The target is a methyltransferase type 11 domain-containing protein.

Target sequence: MIVLSSDQLDQNHRQVPPDYYDQGIKKNFFQRYWHKKRFAILPELLNSVGSEVLDLGCHGGLMTSQIANYLRIITTGLDISEKAIEYAQKKYPHLKFQTADIQKGIPFADNSFDAVTAFDVLEHIPNLKFVSQEIRRVLRPKGIFILAVPRENALFKMVWFFWTKGRGKVWHDVHIHQFNSRILNDFFDSAGMRRVLEKKIHLGMYWIIKYQKAN

Starting minibinder sequence: SKAMERAELKIFEKMLEKEKAKLPPGLRKMLEKFLEKFAEAPDEEDDKMMEQFVEEVERAKREGKINVSDDEVDLAVFVAYFLGKTQKRLARM

Predicted starting complex, target first:
Amino acid sequence: MIVLSSDQLDQNHRQVPPDYYDQGIKKNFFQRYWHKKRFAILPELLNSVGSEVLDLGCHGGLMTSQIANYLRIITTGLDISEKAIEYAQKKYPHLKFQTADIQKGIPFADNSFDAVTAFDVLEHIPNLKFVSQEIRRVLRPKGIFILAVPRENALFKMVWFFWTKGRGKVWHDVHIHQFNSRILNDFFDSAGMRRVLEKKIHLGMYWIIKYQKAN
Amino acid sequence: SKAMERAELKIFEKMLEKEKAKLPPGLRKMLEKFLEKFAEAPDEEDDKMMEQFVEEVERAKREGKINVSDDEVDLAVFVAYFLGKTQKRLARM
């Protein structure tokens, strides 16, 4: 298991402009196409999850706003970047956003949410055991956790090589990460989170898992 | 080096051509026509041309002119983007 320091995580997040994903959708076909596919699966993922959702790693609020648009869901976004949260609050004033370092704990009471989501977040979290325990703690009984991360198949490796090697003139996208999904599954299984759905989208380059808190 | 980069791009081109060959014939022909036009277009047109390709494929699917899965459409879009860009890069080397 690769463990990143809190300083490395902070540096990565603070270097990403608050509107980065919004600009990627406007300016880059590949990002726009795959974001649309990711948004299109939300109704299936959020089916029967209840009314209160916590979105971890919300950055500038784009995914948080998409979640809030479905099924009258009350959505709160958390991110470590103060700049990203300020942007999100300004852009989505009807949604709740809060700065937090989830590695120091999720700043909510036990049993506060019907669901927790983490899109492209947990592959950056060194202390997965603690964070998984915090996710379980803030979930209500039978609460839902949705995890989404890159999956390193042959096509993913080709995209990664193309972006890092063939891109002398093409701007580098920072969203492609190497990820060990078995390790994340082991942590959430050990935290009492039963897998109830698994999907692979983006030609298998994106892995989405829905867990239910065992009680 | 340029020689190493060219060799690597040729490997990607070959891999992406194999993915193209997996597509149903109707969709593959649409993709091949797209790639010919894409190769000649300025880079500034790349995103617009890709959006047009997606719309043409989805329309053909909706109208029953091709019988393809959503995954096959995604593969065609992937190949259009990466093979198209790879071929443009090689032509300029």

All structures and outcomes described here come from computation, not from experiment.

## Round 1: Positions 47, 71 and 81

The binder receives leucine in place of Asp47, glutamate in place of Asp71 and histidine in place of Tyr81. Asp47, in helix 3, touches target Phe29 and hydrogen-bonds to its backbone. In helix 4, Asp71 grazes target Leu203, while Tyr81 rests against target Phe29 and Phe30.

Our model estimates that these changes greatly diminish binding, so the starting design remains the baseline. No reliable bound arrangement emerges. Losing a hydrogen bond while shrinking an aromatic side chain may be responsible, but the effects cannot be separated.

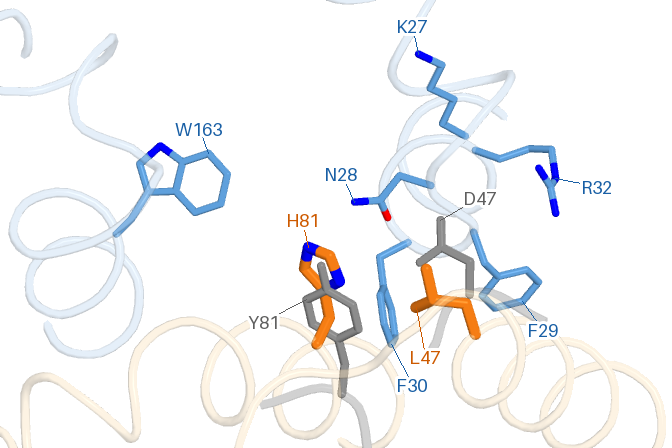
Histidine in place of Tyr81 and leucine in place of Asp47, near target Phe29, Phe30 and Arg32, with old side chains gray, new ones orange and target residues blue. Each close-up shows one of several predicted models, with close polar atoms joined by dashes; the description keeps to bonds found in a majority of the models.

## Round 2: Position 81

Lysine goes in place of Tyr81, whose ring lies against target Phe29 and Phe30.

This change may render the binder less potent than the baseline in predicted binding, and it is dropped. Lysine reaches target Phe30 but not Phe29, although binder Lys85 picks up target Phe162. A flexible, charged chain probably covers this aromatic patch less well than a ring.

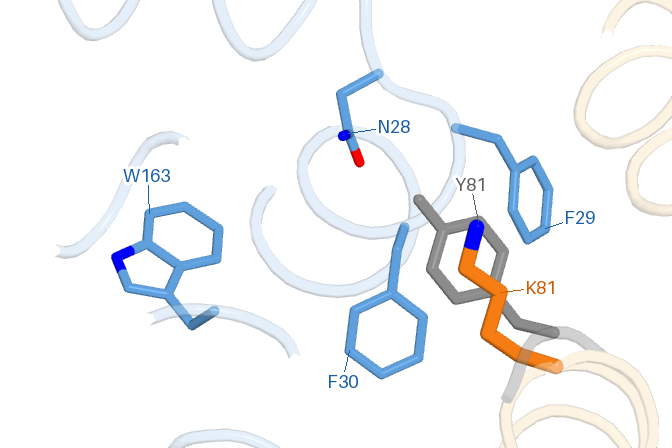
Lysine in place of Tyr81, beside target Phe29 and Phe30.

## Round 3: Position 50

Helix 3 takes glycine in place of Met50, which leans on target Phe29.

Here the change raises predicted binding, and Gly50 enters the baseline. Glycine only brushes target Phe29, and binder Asp47, Glu51 and Val77 stop packing against that residue. Meanwhile, binder Ile11, Asp47 and Tyr81 gain contacts with target Phe162, Lys27 and Asn28, respectively. Glycine usually destabilizes helices, but removing bulk may let the surrounding surfaces fit better.

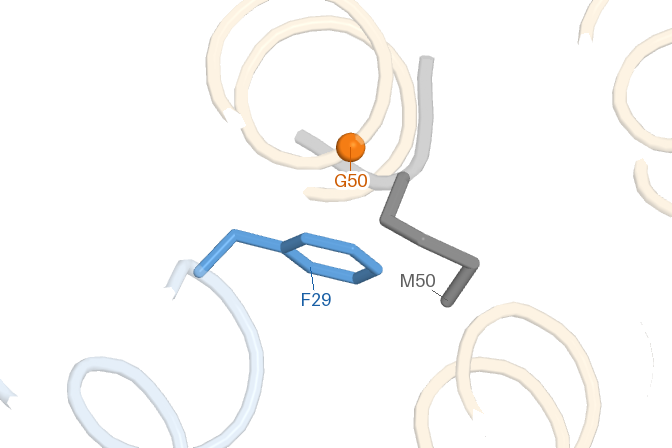
Glycine in place of Met50, beside target Phe29.

## Round 4: Positions 12, 63 and 81

This round puts leucine in place of Phe12, asparagine in place of Glu63 and phenylalanine in place of Tyr81. Phe12, in helix 1, touches target Met158, Val159 and Phe162; Glu63, in helix 3, has no lasting contact. Tyr81 now hydrogen-bonds to target Asn28 and Arg167 and touches Phe29, Phe30 and Trp163.

Carrying these changes, the binder forms a predicted interaction weaker than that of the baseline, which stands. Leu12 loses target Val159, and Phe81 loses target Trp163 and its hydrogen bonds. The missing hydroxyl, the smaller side chain at position 12, or both could explain this.

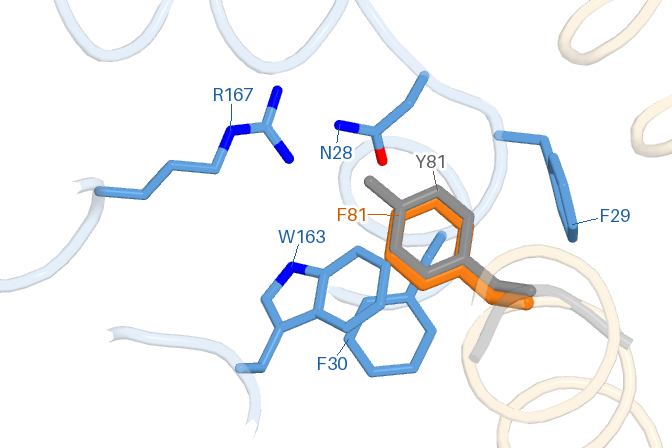
Phenylalanine in place of Tyr81, with target Asn28, Phe29, Phe30, Trp163 and Arg167.

## Round 5: Positions 81, 82 and 85

Helix 4 takes methionine in place of both Tyr81 and Phe82, and serine in place of Lys85. Next to the hydrogen-bonding Tyr81, Phe82 meets target Phe30, Val159 and Trp163, while Lys85 has no consistent partner.

Binding-wise, the variant is predicted to be severely impaired, and it is discarded. Met81 keeps only target Phe29 and Phe30, and Met82 only Phe30. Although hydrophobic, methionine may lack the broad, rigid surface that suits this patch.

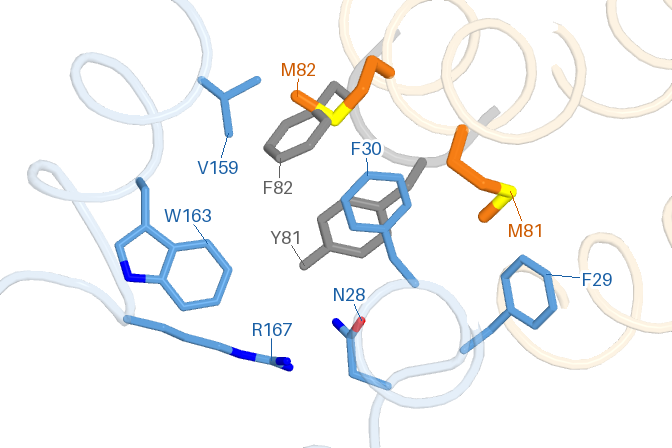
Methionine in place of Tyr81 and Phe82, near target Phe29, Phe30, Val159 and Trp163.

## Round 6: Positions 54, 82 and 83

The changes are isoleucine in place of Val54, tyrosine in place of Phe82 and alanine in place of Leu83. Val54, in helix 3, touches target Tyr33. Phe82 sits against target Phe30, Val159 and Trp163, and Leu83 makes no lasting target contact.

Our model estimates that the combination boosts binding, and all three changes join the baseline. Ile54 spans target Phe29 and Tyr33, Tyr82 keeps the old ring's partners, and Ala83 remains unengaged. Binder Phe78 also gains target Met158. Isoleucine's extra carbon may fill a gap, though no single change can take the credit.

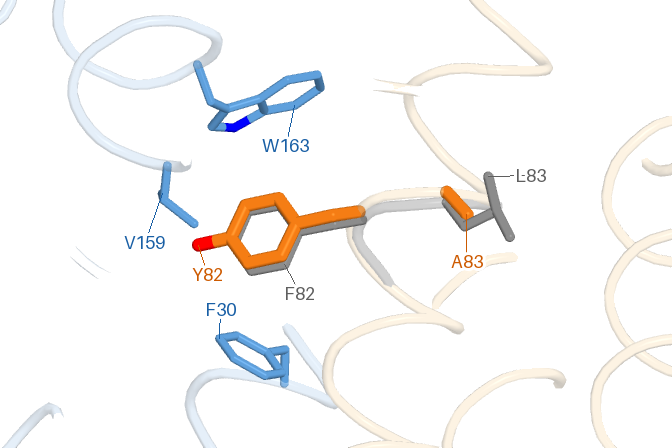
Tyrosine in place of Phe82 and alanine in place of Leu83, with target Phe30, Val159 and Trp163.

## Round 7: Position 8

Helix 1 receives glutamine in place of Glu8, which lies against target Phe162.

The prediction is that this may leave the binder about as potent as the baseline, so Glu8 stays. Glutamine keeps the same contact, and binder Phe12 gains target Val159. The negative charge seems dispensable here.

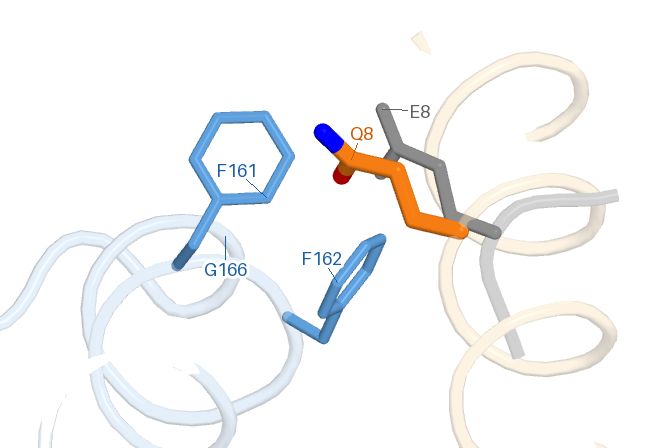
Glutamine in place of Glu8, near target Phe161 and Phe162.

## Round 8: Position 73

Leucine goes in place of Val73, a helix 4 residue that just reaches target Tyr33.

Here the change keeps predicted binding roughly steady and is not adopted. Leucine sits more fully against target Tyr33, perhaps adding little because binder Ile54, Asp74 and Val77 already contact it.

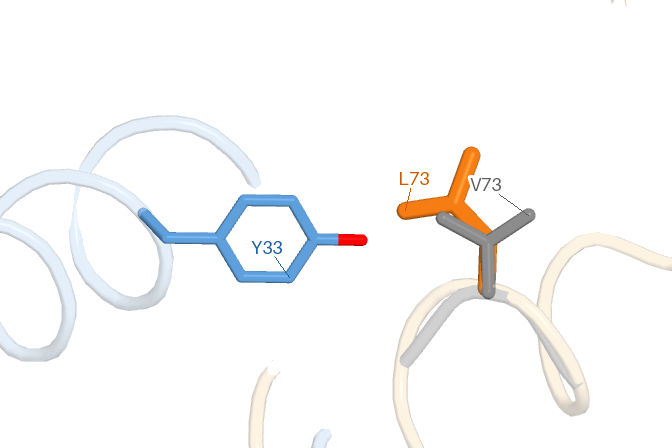
Leucine in place of Val73, beside target Tyr33.

## Round 9: Positions 74, 75 and 85

Helix 4 takes proline in place of Asp74, glutamine in place of Leu75 and tryptophan in place of Lys85. Asp74 hydrogen-bonds to target Tyr33 and forms a salt bridge with target Lys37. Both it and Leu75 touch target Leu203, while Lys85 now meets target Trp163.

Carrying these changes, the binder forms a modelled interaction far weaker than that of the baseline, which is retained. Pro74 merely rests on target Tyr33, Gln75 keeps target Leu203, and Trp85 meets target Phe162. Proline removes the polar links and may distort the helix, making it a plausible but unproven culprit.

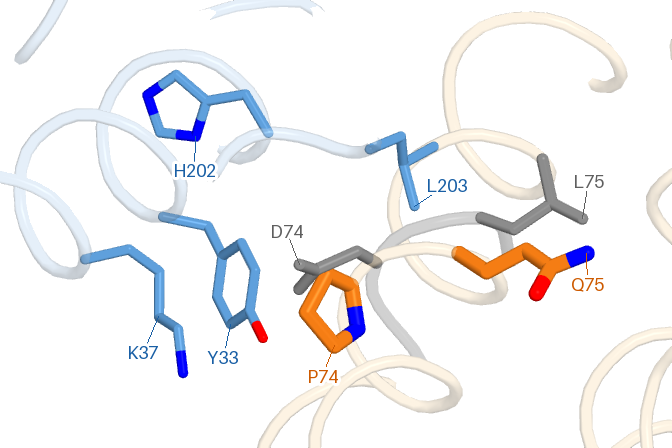
Proline in place of Asp74 and glutamine in place of Leu75, with target Tyr33, Lys37 and Leu203.

## Round 10: Positions 8, 39 and 92

This round puts aspartate in place of Glu8, leucine in place of Ala39 and glutamine in place of Arg92. Glu8 touches target Phe162; Ala39 in helix 2 and Arg92 in helix 4 have no regular target partners.

Binding-wise, the variant is essentially unchanged in the model, and the baseline stays. The shorter Asp8 still reaches target Phe162 and the other two remain unengaged, which probably explains the tolerance.

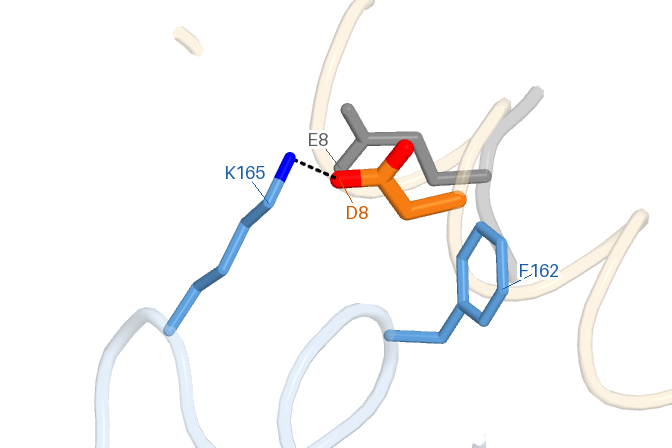
Aspartate in place of Glu8, near target Phe162 and Lys165.

## Round 11: Position 54

Phenylalanine goes in place of Ile54, which contacts target Phe29 and Tyr33.

Our model estimates that this diminishes binding, so isoleucine stays. Phe54 keeps both partners, but binder Phe78 and Tyr82 lose target Phe30, and binder Tyr81 loses target Phe29. The bulkier ring may prop helix 4 away from these residues.

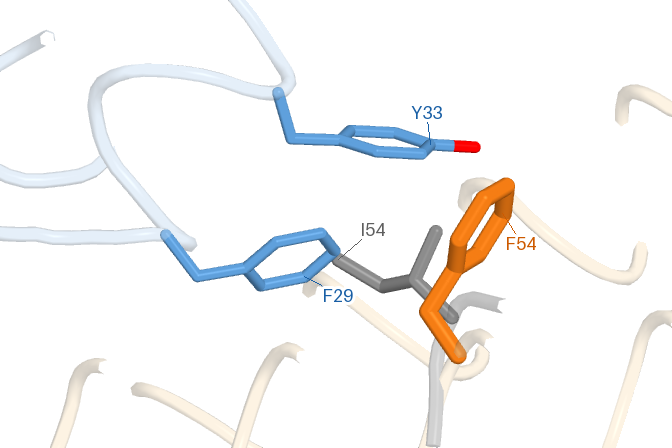
Phenylalanine in place of Ile54, with target Phe29 and Tyr33.

## Round 12: Position 46

Helix 3 takes phenylalanine in place of Asp46, which skims target Phe29.

This may render the binder about as potent as the baseline in computed binding, and it is not carried forward. Phe46 settles against target Phe29, and binder Glu58 gains a salt bridge with target Lys36. The contacts do not explain why no benefit follows.

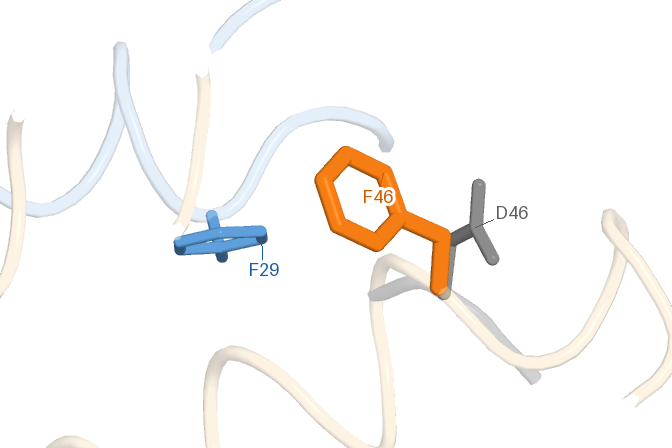
Phenylalanine in place of Asp46, beside target Phe29.

## Round 13: Positions 47, 51 and 77

The binder receives valine in place of Asp47, glutamine in place of Glu51 and isoleucine in place of Val77. Both helix 3 acids form salt bridges with target Arg32, and Asp47 also engages target Lys27 and the Phe29 backbone. Val77, in helix 4, touches target Phe30 and Tyr33.

Here the changes sharply lower predicted binding and are rejected. The model cannot place the binder reliably, so new contacts are unknown. Neutralizing both acids is a likely contributor, though crowding at position 77 is also possible.

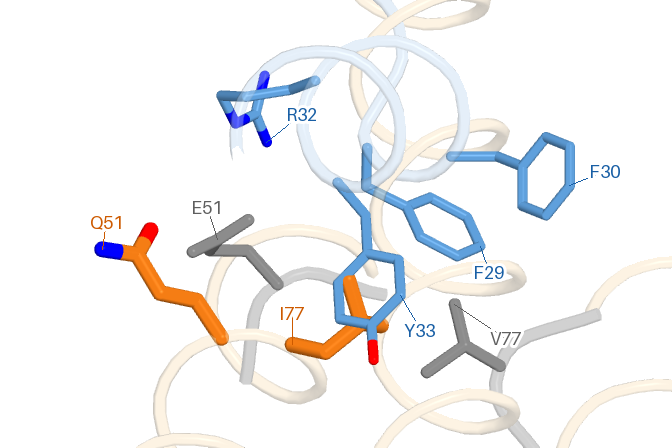
Isoleucine in place of Val77 and glutamine in place of Glu51, overlaid on the baseline's pose, with target Phe29, Phe30, Arg32 and Tyr33.

## Round 14: Position 54

Glutamine goes in place of Ile54, the neighbor of target Phe29 and Tyr33.

Carrying this change, the binder forms a predicted interaction much weaker than that of the baseline, so Ile54 remains. Glutamine touches the same residues, but the binder shifts: its Glu5, Glu8 and Leu9 meet target Phe161, while its Ile11 and Met15 leave target Phe162. A polar amide probably sits poorly between these aromatic rings.

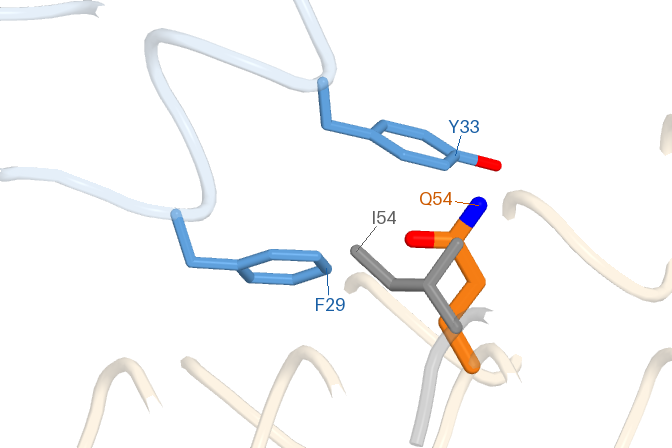
Glutamine in place of Ile54, with target Phe29 and Tyr33.

## Round 15: Position 81

Leucine goes in place of Tyr81, which now hydrogen-bonds to target Asn28 and covers target Phe29 and Phe30.

Binding-wise, the variant is predicted to be greatly impaired, and tyrosine stays. Leucine touches both target rings but cannot make the hydrogen bond. Together with the earlier replacements, this suggests that the site favors tyrosine's pairing of ring and hydroxyl.

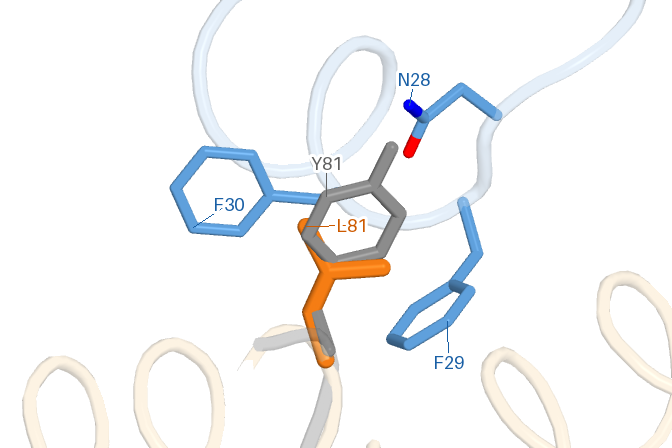
Leucine in place of Tyr81, with target Asn28, Phe29 and Phe30.

## The final design

The best design comes from round 6, with glycine in place of Met50, isoleucine in place of Val54, tyrosine in place of Phe82 and alanine in place of Leu83. It is predicted to bind far better than the starting design, and its interface is modelled with confidence.

Final sequence: SKAMERAELKIFEKMLEKEKAKLPPGLRKMLEKFLEKFAEAPDEEDDKMGEQFIEEVERAKREGKINVSDDEVDLAVFVAYYAGKTQKRLARM

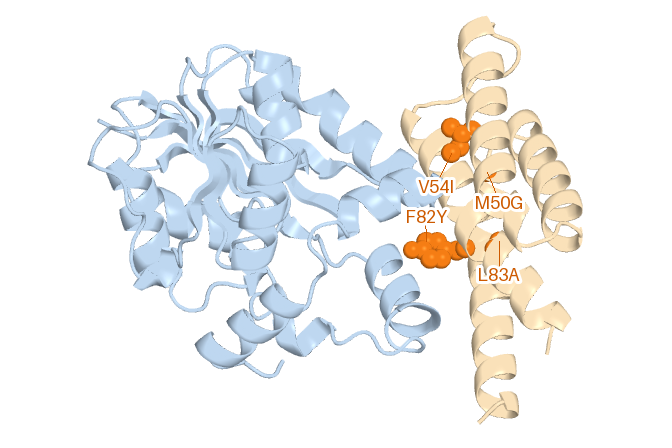
The final complex, with the target pale blue, the binder pale orange and side chains that differ from the start as orange spheres.

## What this target wants

The predictions favor a binder that covers the target's aromatic, hydrophobic surface with well-fitted side chains. On helix 4, Phe78, Tyr81 and Tyr82 gather around target Phe30, with Tyr81 also hydrogen-bonding to target Asn28. On helix 1, Phe12 and Met15 cover target Met158 and Phe162. Helix 3 does best with little bulk at position 50 and a medium-sized, branched hydrophobic residue at 54.

The favored design also keeps binder Asp47 and Glu51 facing target Arg32, and binder Asp74 facing target Tyr33 and Lys37, although these acids are only ever changed in combination. Binder positions 8, 39, 46, 73 and 92 tolerate the replacements tried without clear gain. The predictions argue against replacing Tyr81, putting a bulky ring or polar amide at position 54 and, less certainly, removing the salt-bridging acids or introducing proline into helix 4.